# Swap by swap: a minibinder for 7,8-dihydroneopterin aldolase

The target is 7,8-dihydroneopterin aldolase from Flammeovirgaceae.

Target sequence: MGKIKLDGIEFFAYHGFYKSERQVGRKFGVDLEVSTDFTKAAEEDSLEETINYEDLYKTIKTEMENPVHLLEFLANNICKKILELFPNVIEVTITLKKYNPPIGGICHSAGVTLSRSREAI

Starting binder: MEEQVEMLKEAIENFNKGDEQDVFLVMSLLSMILAYVVKNQDKELDKELAELYGEWMKKVEEQEQ

The predicted pose of the binder on its target:
Amino acid sequence: MGKIKLDGIEFFAYHGFYKSERQVGRKFGVDLEVSTDFTKAAEEDSLEETINYEDLYKTIKTEMENPVHLLEFLANNICKKILELFPNVIEVTITLKKYNPPIGGICHSAGVTLSRSREAI
Amino acid sequence: MEEQVEMLKEAIENFNKGDEQDVFLVMSLLSMILAYVVKNQDKELDKELAELYGEWMKKVEEQEQ
Repeated sequence: MGKIKLDGIEFFAYHGFYKSERQVGRKFGVDLEVSTDFTKAAEEDSLEETINYEDLYKTIKTEMENPVHLLEFLANNICKKILELFPNVIEVTITLKKYNPPIGGICHSAGVTLSRSREAI
Repeated sequence: MEEQVEMLKEAIENFNKGDEQDVFLVMSLLSMILAYVVKNQDKELDKELAELYGEWMKKVEEQEQ
């Protein structure tokens, strides 16, 4: 089993509970990791036998463009969409970060990490 | 987990956006139940939780007027 990773993706986006957050926007960070069997792609040099990370990125981008209130649910939505669109993904892990969060002190980021697995078929 | 789901339904029903305790309660219950759904892969609760989250989002936006 192999892993495909996208690390350090950044978006300017409008997620948040407060209306001002959704109006002003801010920078968010995304790290994504998917587990899949790419043995055949690795042996045969075949893109068709693996998951194209450009397609993973597009899926993340689409979900980041749809504002939500709670980071946990945004993370969950992205994980569910990855599992729906990429049938050979066994497990997906996402870390979402909100940069410079308004928490009353100096903090580079606050975020969530969520993992979802495909149910046995 | 039935008890926590009923608490969430009640918290959303009585939700007042201007009450910081209401915001904290709803967000805490949503996070707790979501963690349970993910850990146990509970499909029926997953669907119910998504519906409750959607109801909460609508209520928040209605109260922003």

Every structure and outcome here is computed, and none comes from a binding measurement.

## Step 1: L to F at position 34, Q to G at 41

Do these swaps damage binding relative to the starting binder, our first reference? They do; predicted binding suffers. The binder's L34 rests against the target's E72, F73 and N76, and its Q41 against the target's E119. The variant cannot be placed reliably, perhaps because the ring crowds the site or glycine loosens the loop.

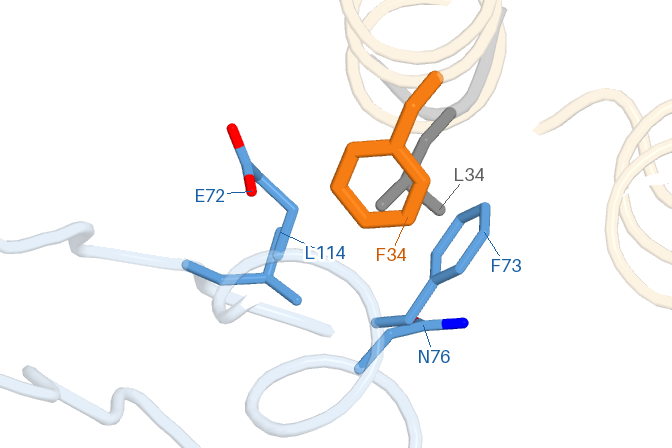
L to F at position 34 near target E72, F73 and N76, with the old side chain gray, the new one orange and target residues blue. These views use one predicted model apiece and draw its polar contacts as dashes; a bond that most other predictions lack is treated as absent in the text.

## Step 2: V to S at position 38, Y to M at 53

If I introduce this pair, does binding go down? Yes, it is predicted to drop. Binder V38 touches target R116, while binder Y53 lies against target L70 and F73 and hydrogen-bonds to the backbone of H69 and L70. Methionine lacks tyrosine's ring and hydroxyl, which may be why no convincing complex emerges.

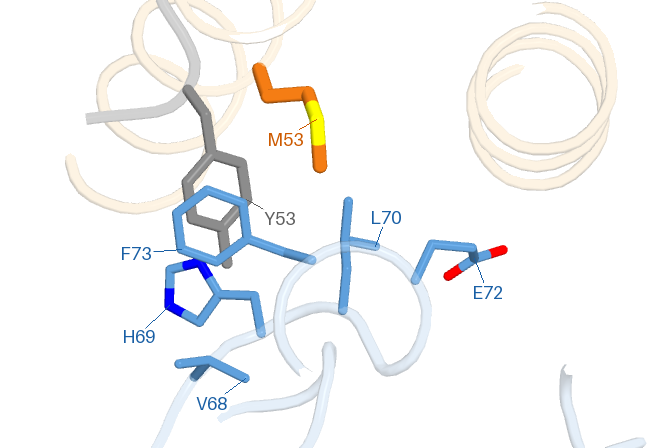
Y to M at position 53 beside target H69, L70 and F73.

## Step 3: K to Y at position 17, S to D at 31, Q to N at 41

What's the predicted effect on binding? Negative. In the reference, K17 only grazes target F17, and S31 brushes target L70 and E72. Aspartate might repel that glutamate, but the variant's placement is too uncertain to tell.

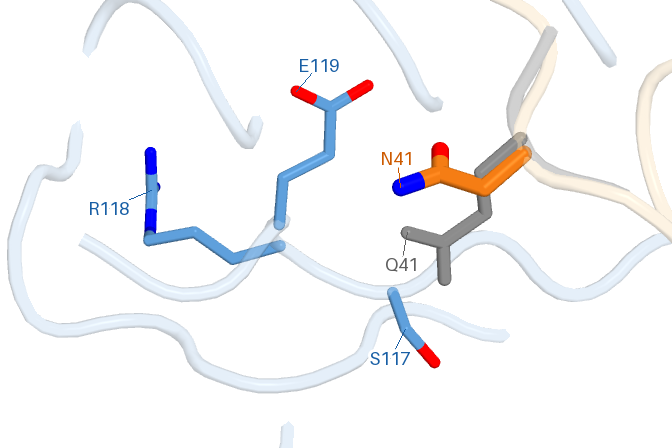
Q to N at position 41, overlaid on the reference pose near target S117, R118 and E119.

## Step 4: M to I at position 27, Q to N at 41, E to D at 61

Does this trio harm binding? It doesn't; modelled binding is about the same, and the reference stays. Binder N41 hydrogen-bonds to target R116 and the R118 backbone, while binder D61 gains a salt bridge to target R22 and a hydrogen bond to H69. Packing lost at binder positions 15, 27, 30 and 56 may offset these gains.

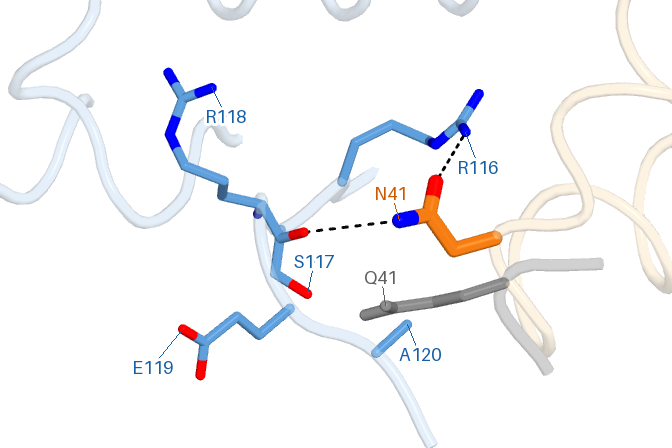
Q to N at position 41 among target R116, R118 and A120.

## Step 5: L to Y at position 30, Q to R at 41, M to F at 57

So if I add these larger side chains, does binding fall? Yes, in the prediction it does. Binder L30 nestles against target L70 and F73, and binder M57 against target H69. Rigid rings may fit poorly there, though no dependable structure shows it.

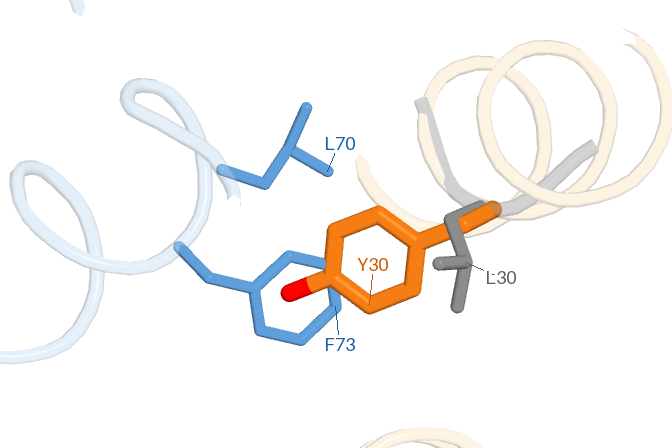
L to Y at position 30, overlaid on the reference pose by target L70 and F73.

## Step 6: D to S at position 19, M to Q at 27, M to E at 57

What effect on binding is expected? Negative. Binder D19 has no lasting contact, but the two methionines touch target L70 and H69. Polar glutamine may suit that leucine poorly, although the uncertain complex singles out no swap.

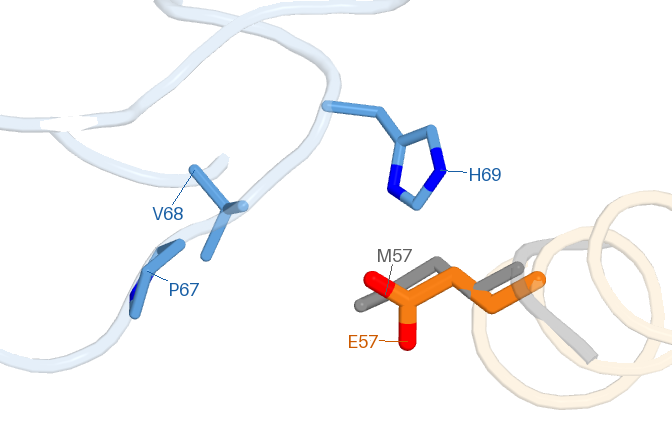
M to E at position 57, overlaid on the reference pose by target V68 and H69.

## Step 7: M to E at position 57, E to D at 61

Do these two swaps damage binding? They don't; predicted binding improves greatly, and both enter the reference. Where methionine only leaned on target H69, binder E57 also hydrogen-bonds to its side chain and backbone. Binder E61 hardly reached that histidine, whereas D61 hydrogen-bonds to it and forms a salt bridge with target R22. Elsewhere, binder S31 gains a hydrogen bond to target E72.

Each swap appeared earlier in other company without a net gain. The acids may work together, or their earlier partners may have masked a benefit.

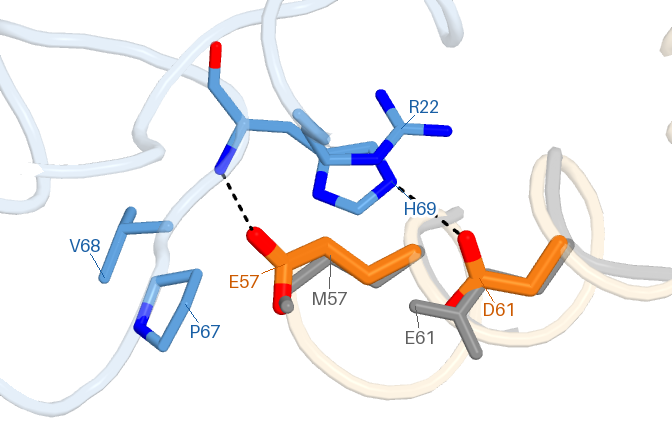
M to E at position 57 and E to D at 61, with target R22 and H69.

## Step 8: E to A at position 57, D to N at 61

If I remove both charges, does binding go down? Yes, computed binding drops sharply, and the binder finds no clear seat. Alanine's side chain cannot hydrogen-bond to target H69, and asparagine cannot form a salt bridge with target R22, so this patch probably favors acids.

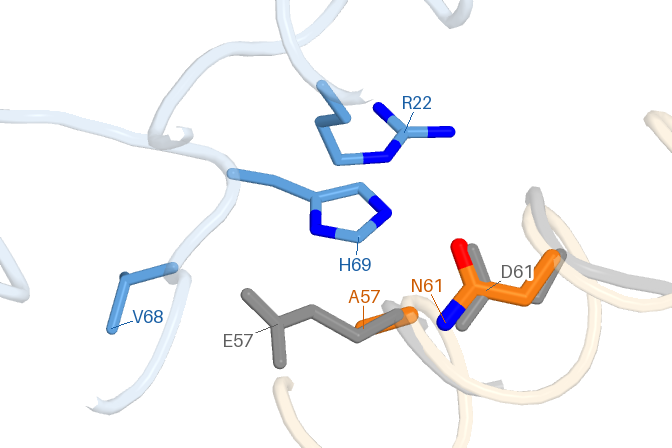
E to A at position 57 and D to N at 61, overlaid on the reference pose by target R22 and H69.

## Step 9: E to A at position 57, K to E at 58

What's this pair's predicted effect on binding? Strongly negative. Binder A57 still touches target H69 but loses the hydrogen bonds, while position 58 makes no consistent contact either way. The lost bonds are the likelier cause, though the charge reversal could contribute.

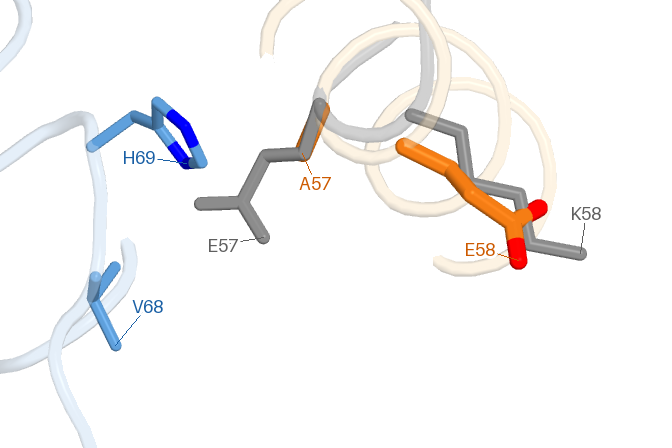
E to A at position 57 and K to E at 58, near target V68 and H69.

## Step 10: L to Q at position 34, Y to M at 53, E to Q at 64

Does this combination hurt binding? It does; modelled binding suffers badly, with no trustworthy arrangement. It puts a polar group where leucine met target F73, removes the tyrosine that bonded to the target's backbone, and neutralizes the partner of target R22. Any of these could matter.

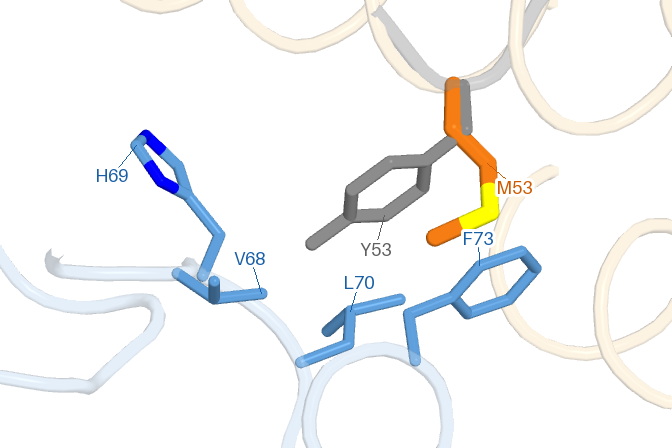
Y to M at position 53, overlaid on the reference pose by target H69, L70 and F73.

## Step 11: K to R at position 43, E to D at 64

If I make these swaps, does binding decline? No, it is predicted to hold roughly steady, and neither is kept. Binder R43 retains the salt bridge to target E119, and binder D64 the contacts with target K19 and R22. Preserving charge seems sufficient here, even though binder E57 loses its hydrogen bond to the target's H69 side chain.

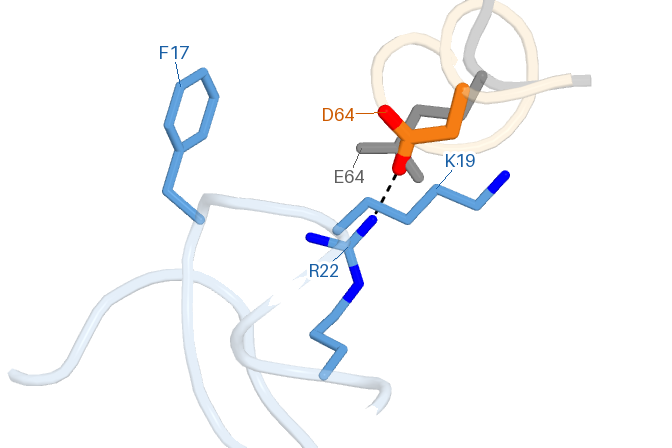
E to D at position 64 beside target K19 and R22.

## Step 12: M to I at position 27, A to D at 50, K to D at 58

What's the computed effect on binding? Positive, and all three swaps join the reference. Binder A50 scarcely reached target K80, but D50 forms a salt bridge with it. Binder I27 keeps methionine's contact with target L70 while giving up F17, and binder position 58 still has no steady partner. The new bridge plausibly explains the gain, but it is never tested alone.

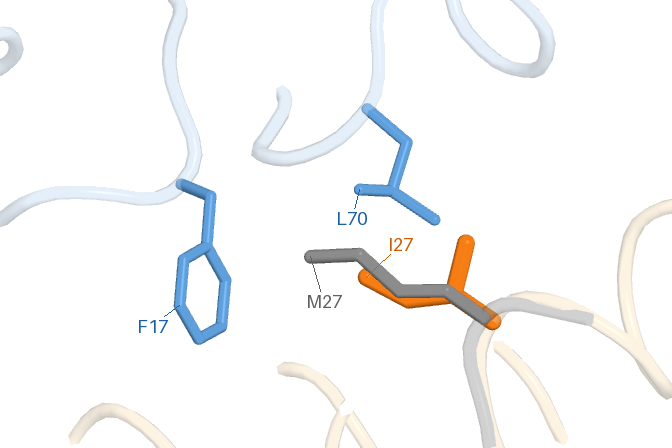
M to I at position 27 with target F17 and L70.

## Step 13: D to L at position 46, W to F at 56, D to E at 61

Is binding damaged by these swaps? It is; predicted binding suffers heavily. Leucine cannot replace the salt bridges from binder D46 to target K80 and R116, and phenylalanine offers target F17 and L70 less surface than tryptophan. With the complex unresolved, the longer acid at binder position 61 is also a suspect.

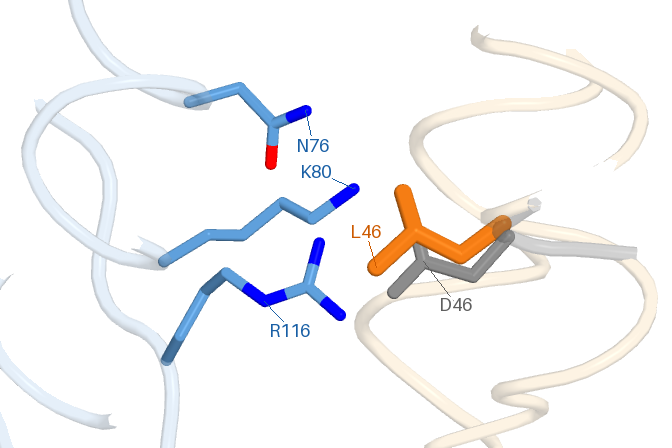
D to L at position 46, overlaid on the reference pose by target K80 and R116.

## Step 14: L to Y at position 30, D to Y at 61

So if I introduce two tyrosines, does binding go down? Yes, it is expected to fall steeply. One replaces a compact contact with target F73, and the other removes the acid that engaged target R22 and H69. Crowding or lost charge could explain why no reliable fit appears.

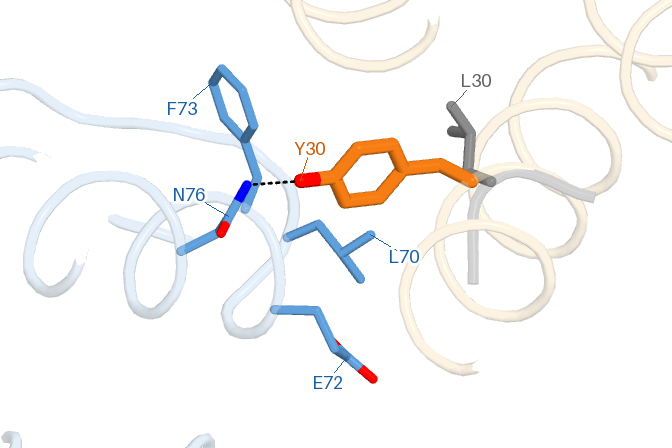
L to Y at position 30 near target L70 and F73.

## Step 15: L to I at position 34, V to P at 38, D to E at 61

What's the modelled effect on binding here? Very negative. Binder L34 and V38 share a helix that lies against target F73 and R116. Proline may distort it, and the subtler swaps may disturb the fit too, but the variant yields no dependable contacts to check.

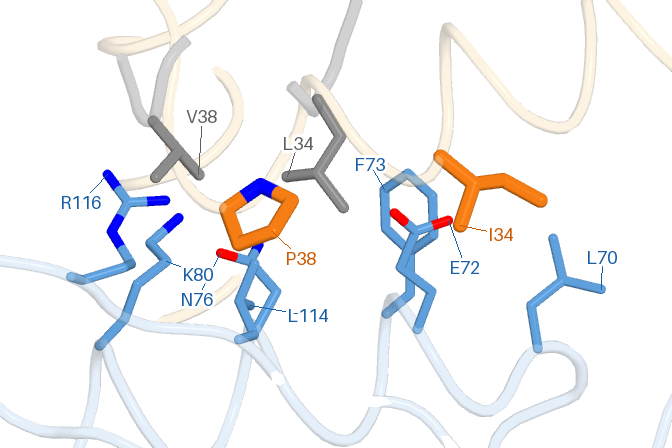
L to I at position 34 and V to P at 38, overlaid on the reference pose by target F73, N76 and R116.

## Step 16: D to P at position 46, L to F at 49, E to D at 64

Does this set impair binding? It does; predicted binding is far weaker and the placement unclear. Binder D64 was tolerated in step 11, so suspicion falls on proline removing the bridges to target K80 and R116, or phenylalanine crowding target F73.

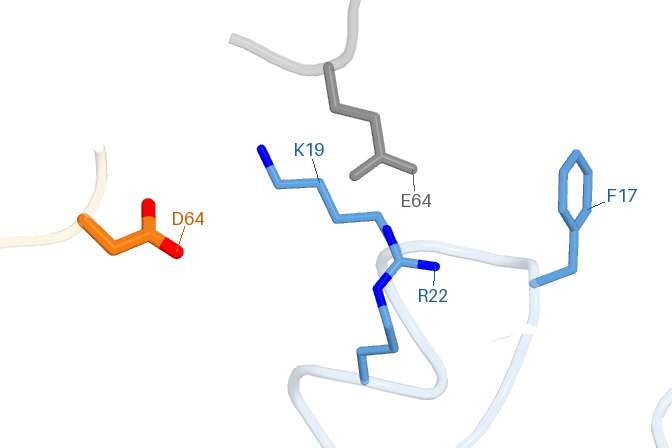
E to D at position 64, overlaid on the reference pose by target K19 and R22.

## Step 17: L to A at position 34, Q to R at 41

If I try this pair, does binding drop? Yes, computed binding falls a long way, leaving no credible complex. Alanine probably cannot fill leucine's place against target E72, F73 and N76. Arginine may also upset the hydrogen bonds from binder Q41 to the target's backbone at S117 and A120.

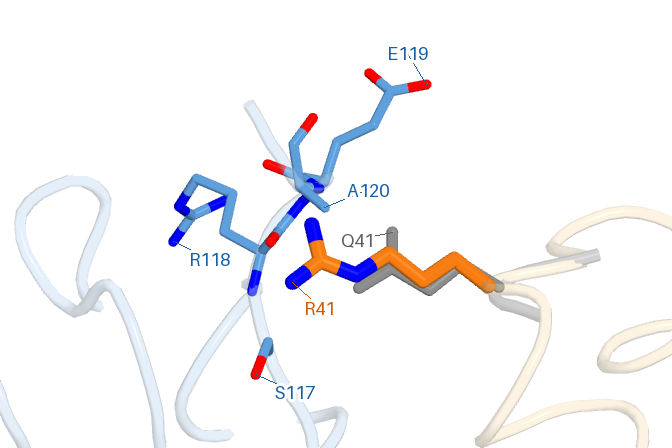
Q to R at position 41, overlaid on the reference pose by target S117 and A120.

## What this target wants

The best design comes from step 12 and is predicted to bind far better than the start. It carries I27, D50, E57, D58 and D61.

Final binder: MEEQVEMLKEAIENFNKGDEQDVFLVISLLSMILAYVVKNQDKELDKELDELYGEWEDKVDEQEQ

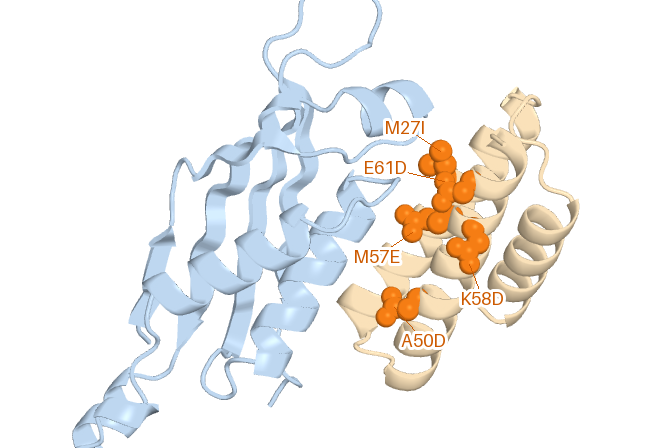
The final complex, with the target pale blue, the binder pale orange and side chains changed from the start as orange spheres.

The predictions favor a hydrophobic center flanked by acids. Binder I27, L30, L34, L49 and Y53 cover the target's L70 and F73 patch, with the tyrosine also bonding to the backbone, while binder V23, W56 and V60 meet target F17. On one flank, binder E57, D61 and an acid at 64 engage target H69 and R22. On the other, binder D46 and D50 pair with target K80, and the first also reaches target R116.

The predictions disfavor neutralizing those acids, placing rings at binder positions 30, 34 or 49, shrinking L34, replacing Y53 with methionine, and putting proline in the helices. Because the swaps always come in groups, each of these preferences remains an inference.